User: The target is the copper chaperone PCu(A)C from Halieaceae. Its site is a patch of strands and adjoining loops, facing a 64-residue helical minibinder.

Target sequence: MFSRILTFAGAMMLAPALVAESSGVSIENAWVRALPPVQQTTAAYLTLRNSGDAPAKVVGATVAGAGKVEIHTSREVDGLVRMEQLTTLEVAPQGTYALAPGGTHLMLFELEAMPQPGETRALCIEFASVDNVCVEAEVRKGAPTQADHHHHH

Starting binder: MTPKQLEILKRALVKFYKDDEEILNKLSSVSPENAWEVYREVMKKEDPDAEKIVASDGNFKLKV

Folding the sequences together gives this model.
């Protein structure tokens, strides 16, 4: 009878909660594309890293200064490029998911003003079962180049 | 595109691309009749997403 009480002891409660609440999701290399200021739409890019043991399901995103943010992806179908909206995406346990130019990306609609290179914007990714993750995204004209910096100012 | 809209667009593009002689040369031949096509060509040289962004924006509105 008293062995059942010991089995009920909170050891089982602690282990599942710690694994489920690891919050091992992070955002890497986030940036917003600067375009000519006549545009009211732009894109943002980042890499999601899931260091946890459960899948991370993205259900949305926000970017400061954008009225609406959507997840879009490009596919090649019969030699044509198609862009479609994703309502969700999943980052595998111990995996990464890149949002990069020409692939999956955030579309930032209804911009208050086109952000300028050198500025930052708060960018948050919303998840189904874990806390949102937020970073300051750098505003850039193009993807960070590697060490190829022969351009002189 | 109206002549007024073209003037606003061209001014913004010349400022944004001030260090790109090839783009600036392309802008020098723009007219109200071809402005949309020239703009799409400029954005296509920037990035595949940039052209798609312009296309998805559709009837973008020029700011005053």
């Amino acid at each position: 009878m008293f062995s059942r009480i010991l089995t009920f002891a909170g050891a089982m409660m602690l282990a599942p909660a710690l694994v489920a609440e690891s919050s091992g999701v992070s955002i890497e290399n986030a940036w917003v594309r600067a375009l000519p200021p006549v545009q009211q739409t732009t894109a943002a890019y980042l890499t999601l890293r899931n260091s946890g043991d459960a899948p991370a399901k993205v259900v949305g995103a926000t970017v400061a200064g954008a009225g609406k943010v959507e997840i879009h992806t490009s596919r090649e179908v019969d030699g044509l490029v198609r862009m479609e909206q994703l309502t969700t995406l999943e980052v595998a346990p111990q995996g990464t998911y890149a949002l990069a130019p020409g692939g999956t990306h955030l579309m930032l609609f209804e911009l208050e003003a086109m952000p300028q290179p050198g500025e930052t914007r708060a960018l948050c990714i919303e998840f189904a079962s874990v806390d949102n993750v937020c970073v300051e995204a750098e505003v850039r004209k193009g993807a960070p180049t590697q060490a190829d910096h022969h351009h002189h100012h | 595109m109206t002549p007024k809209q073209l003037e606003i667009l061209k001014r913004a593009l010349v400022k944004f691309y001030k260090d790109d002689e090839e783009i600036l040369n392309k802008l020098s031949s723009v007219s109200p009749e071809n402005a949309w096509e020239v703009y799409r060509e400029v954005m296509k040289k920037e990035d595949p997403d940039a052209e798609k962004i312009v296309a998805s924006d559709g009837n973008f509105k020029l700011k005053v």

How do they meet?

Expert: All structures and binding outcomes here are computed, not measured. Binder L13, F16, Y17 and M43 gather around target P36, in a loop, while binder I53 lies across the strands, flanked by polar contacts. Each step alters the parent sequence, meaning the best binder so far.

User: Does L9V+K52Y make the binder stick better?

Expert: No, predicted binding is far worse, with no reliable pose. In the parent, helix 1's L9 grazes target V38 and helix 4's K52 hydrogen-bonds to target S74. Either replacement could be responsible.

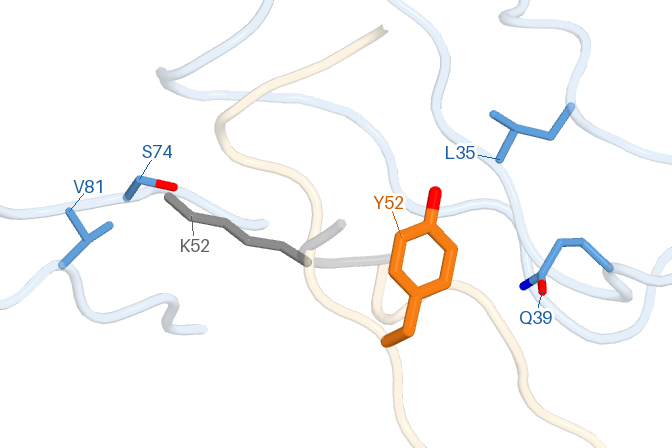
K52Y on the parent's pose near target S74 and V81, with the old side chain gray, the new orange and target residues blue. Only one of the repeated predictions is pictured each time, with dashes for its possible hydrogen bonds; the text follows the consensus of the predictions, so the two can differ.

User: Describe how the K52L variant binds compared with the parent.

Expert: It is predicted to bind far more weakly, and no convincing complex forms. Leucine cannot hydrogen-bond to target S74, which suggests that lysine's reach and charged tip matter here.

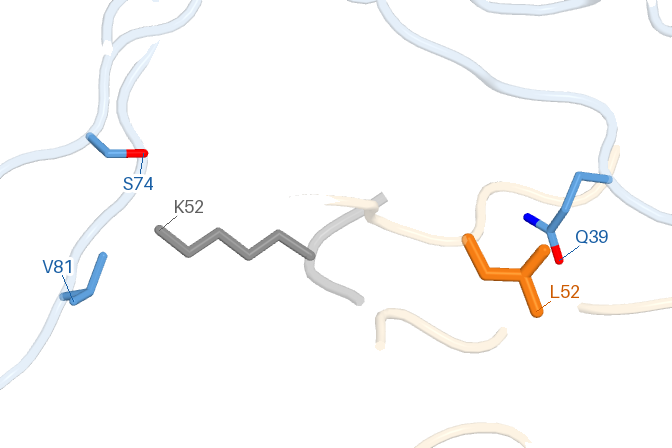
K52L on the parent's pose, with target Q39, S74 and V81.

User: Does M43F+K63W make a better binder?

Expert: No, a far worse one in the prediction, without a dependable pose. Helix 3's flexible M43 rests against target L35 and P36, where a rigid ring may fit poorly. Loop residue K63 has no stable contact, but its change could also contribute.

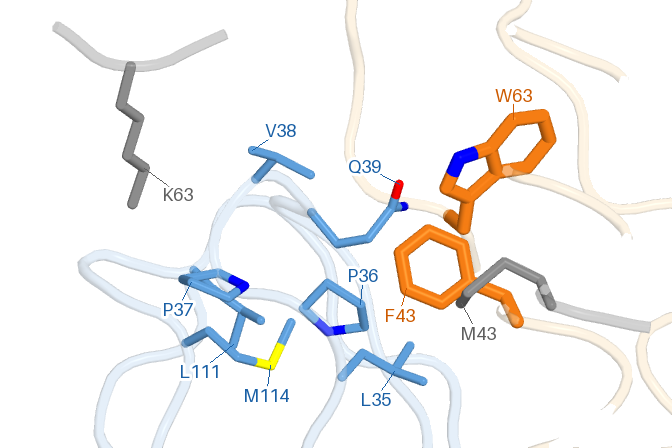
M43F+K63W on the parent's pose, with target L35, P36, P37 and V38.

User: Tell me plainly whether Y17R helps or harms.

Expert: It harms predicted binding. Helix 1's tyrosine lies against target P36, whereas arginine finds no lasting partner. Binder Y39 picks up packing on P36, but binder D49 loses its hydrogen bond to target Y45. Aromatic rings stack well on proline, probably favoring tyrosine.

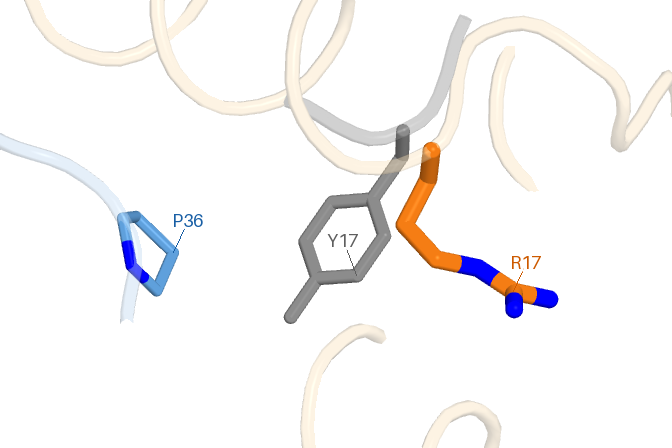
Y17R beside target P36.

User: Does F16N improve the grip?

Expert: No, modelled binding is far worse. Helix 1's F16 nestles among target A34, L35, P36 and K141, with a backbone hydrogen bond to K141. Asparagine manages only hydrogen bonding to K141. The pose shifts and binder L13 and Y17 leave target P36, suggesting the ring anchors this cluster.

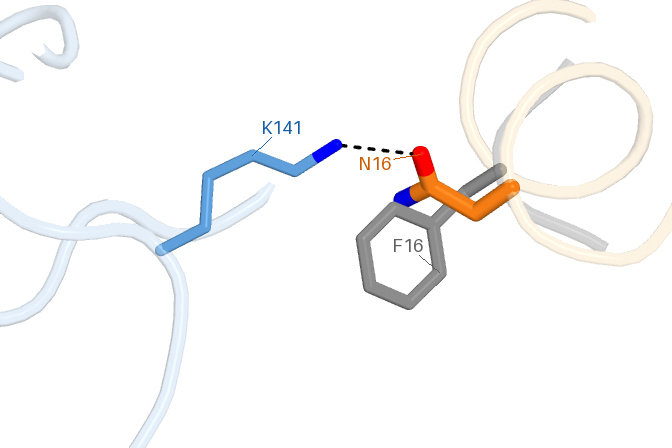
F16N and target K141, with the old binder laid onto the new pose.

User: How does V54Y+S56F compare with the parent?

Expert: It is expected to bind far more weakly, and its placement is uncertain. Helix 4's V54 and S56 only brush target Q39 and M107, respectively. Large rings may crowd the interface, though neither is tested alone.

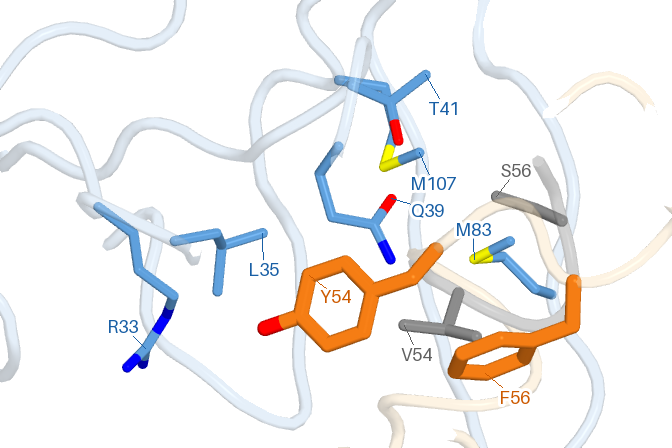
V54Y+S56F with target Q39, T41, M83 and M107.

User: Is Y39L+S56F a better binder?

Expert: No, it is predicted to be far worse, with no trustworthy pose. Helix 3's Y39 hydrogen-bonds to target Q39, which leucine cannot do. S56F again puts bulk near target M107, making it a suspect but not a proven cause.

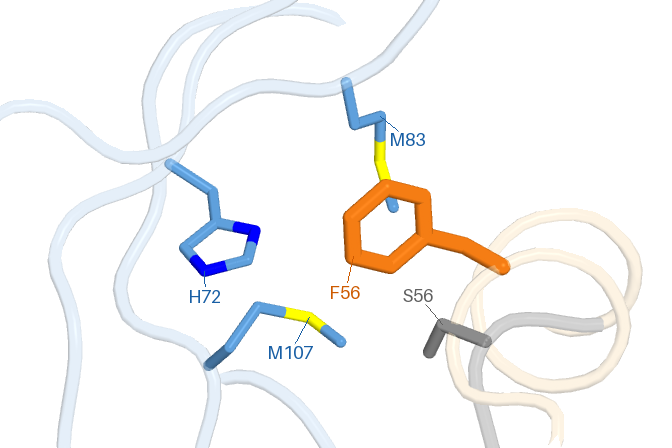
S56F with target H72, M83 and M107.

User: Does K63V help or harm?

Expert: It harms computed binding. Neither residue holds a steady target contact from this tail position. Binder M43 slips off target L35, but the contacts offer no clear explanation.

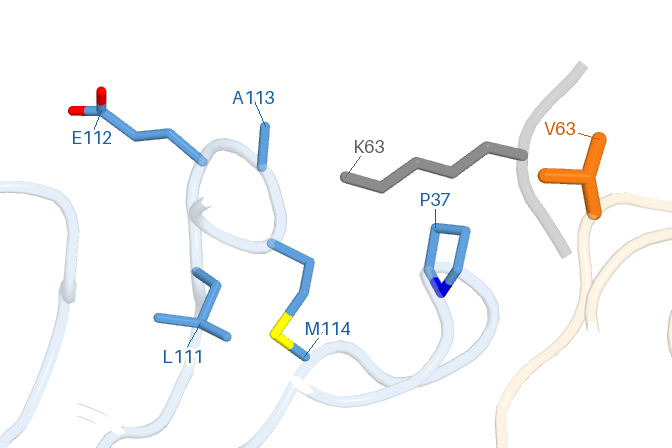
K63V near target P37, L111 and E112.

User: Does M43W+K52T make it stick better?

Expert: No, predicted binding is far worse, and no pose is credible. Tryptophan may be too bulky for methionine's place against target L35 and P36, while threonine may be too short to reach target S74. Their effects cannot be separated.

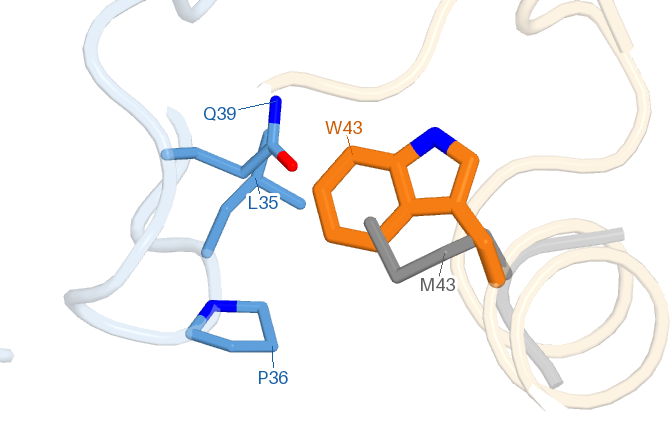
M43W on the parent's pose, with target L35, P36 and Q39.

User: Describe how the V54I variant binds.

Expert: It is modelled to bind much as the parent does. Both side chains merely skim target Q39, so the extra carbon apparently adds little. The parent keeps valine.

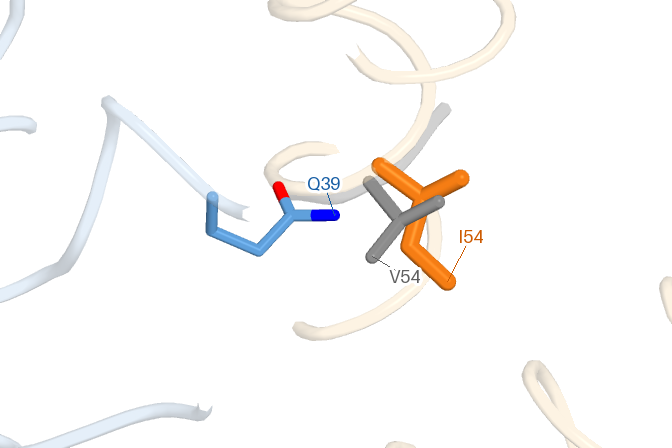
V54I beside target Q39.

User: Does F60L make a better binder?

Expert: No, predicted binding is about the same. In the tail, phenylalanine leans on target V38, and leucine on both V38 and Q39. Binder A50 gains target R33, while binder M43 and I53 lose target L35. The ring seems dispensable, but the change is not carried forward.

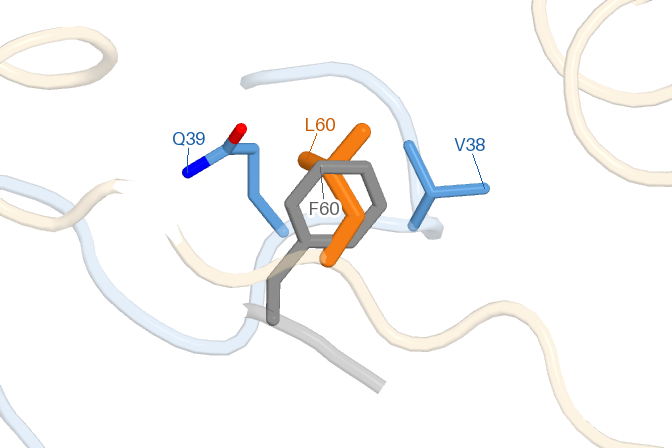
F60L with target V38 and Q39.

User: Plainly, does F16L+D47E help or harm?

Expert: It harms predicted binding greatly, leaving no reliable pose. Leucine removes the ring from target A34, L35, P36 and K141. Glutamate keeps the charge but lengthens loop residue D47, perhaps disturbing its salt bridge with target R33. Either could matter.

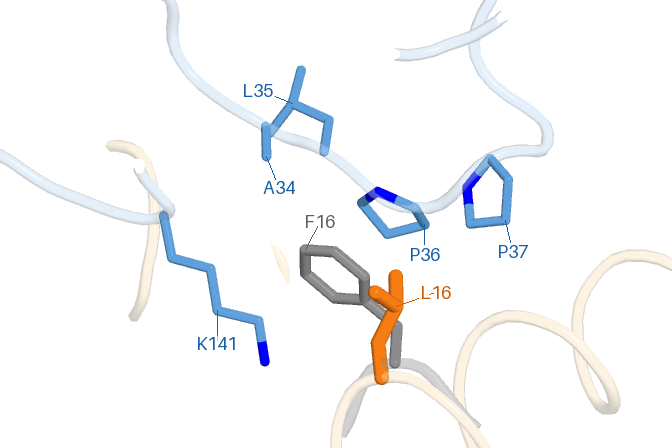
F16L on the parent's pose, with target A34, L35, P36 and K141.

User: Does V42I make the binder stick better?

Expert: Yes, it improves predicted binding and joins the parent sequence. Neither side chain at this helix 3 position keeps contact with the target, so the interface does not explain the gain. Better packing within the binder is one possibility.

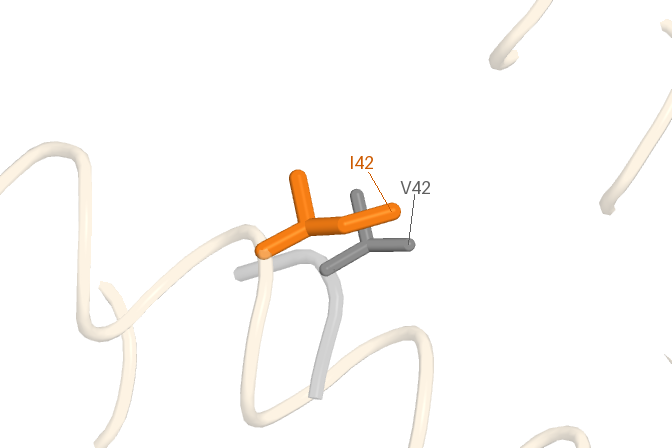
V42I, with no target residue close enough to draw.

User: How does K61R compare with this parent?

Expert: Its computed binding is roughly unchanged, so lysine stays. This tail lysine has no steady partner, and the equally charged arginine only grazes target V38. Binder A12 loses its packing on target P37.

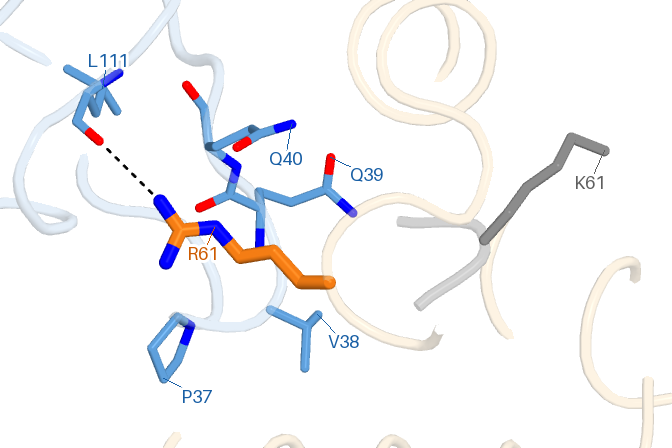
K61R near target V38 and Q39, with the old binder laid onto the new pose.

User: Does Y17W+K52L make a better binder?

Expert: No, a worse one by prediction. Tryptophan still covers target P36. In this parent, K52 lies along target V81 and M83, whereas leucine just brushes target Q39. The pose shifts, and binder I53 leaves target T42 and A43. K52L is the likelier cause, given its earlier result alone, but tryptophan's share is unknown.

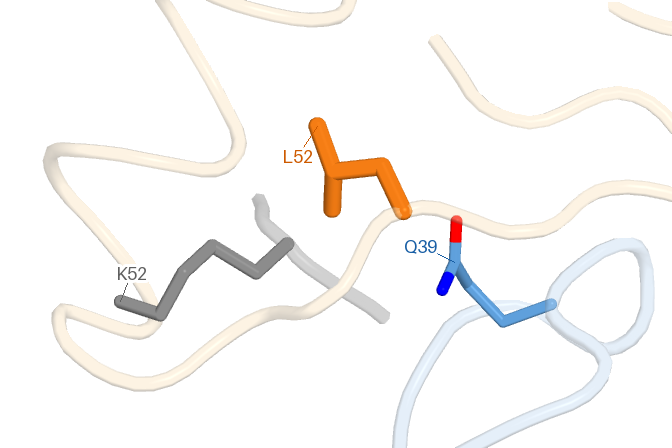
K52L and target Q39, with the old binder laid onto the new pose.

User: Tell me whether A50V+D57R helps or harms.

Expert: It helps predicted binding greatly, and both changes are kept. In helix 4, alanine only skims target L35, while valine packs against L35 and T42. D57 packs on target T41 and hydrogen-bonds to the backbone of Q40 and T41; arginine instead forms a salt bridge with target E70.

The pose shifts: binder I53 leaves target T41 and gains M83 and F109, and binder K63 forms a backbone hydrogen bond with target V38. Fuller packing and charge pairing are plausible reasons, but neither change can take the credit alone.

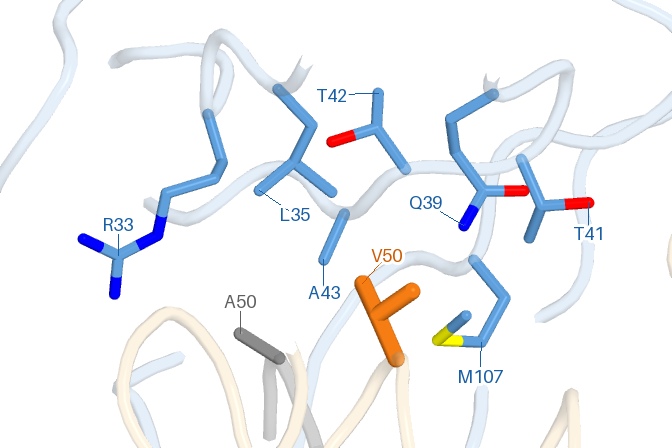
A50V with target L35, T42 and nearby residues.

User: Which design is best overall?

Expert: The one carrying V42I+A50V+D57R. It is predicted to bind far better than the start, with a confidently modelled interface.

Final binder: MTPKQLEILKRALVKFYKDDEEILNKLSSVSPENAWEVYREIMKKEDPDVEKIVASRGNFKLKV

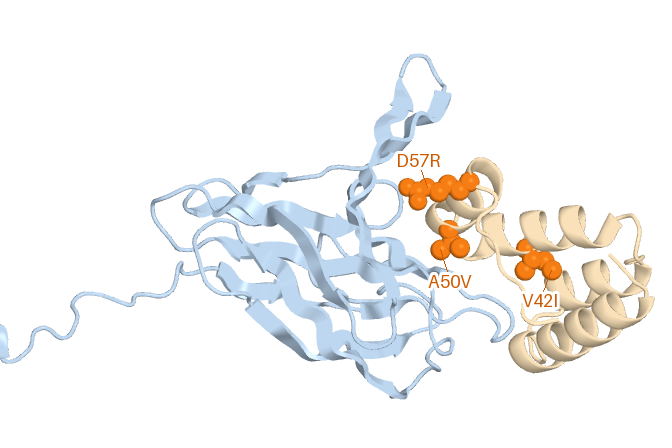
The final complex, target pale blue and binder pale orange, with side chains that differ from the start as orange spheres.

User: What does this target want from a binder?

Expert: The predictions favor nonpolar cover for target L35 and P36. Binder F16 and Y17 appear to supply important aromatic packing there, supported by L13 and M43. On the strands, they favor binder V50 against target L35 and T42, and I53 against target M83, M107 and F109.

Around that core, the favored design pairs binder D47 with target R33 and binder R57 with target E70. Binder D49 and Y39 hydrogen-bond to target Y45 and Q39, respectively, and the long binder K52 lies along target V81 and M83. Binder I42 is preferred despite making no steady contact, and the tail rests along target V38 to Q40.

The predictions argue against asparagine at binder position 16, arginine at 17, leucine at 52 and valine at 63. Large rings at 43, 54 and 56 also look risky, though that evidence comes only from paired changes. Conservative swaps at 54, 60 and 61 make little predicted difference.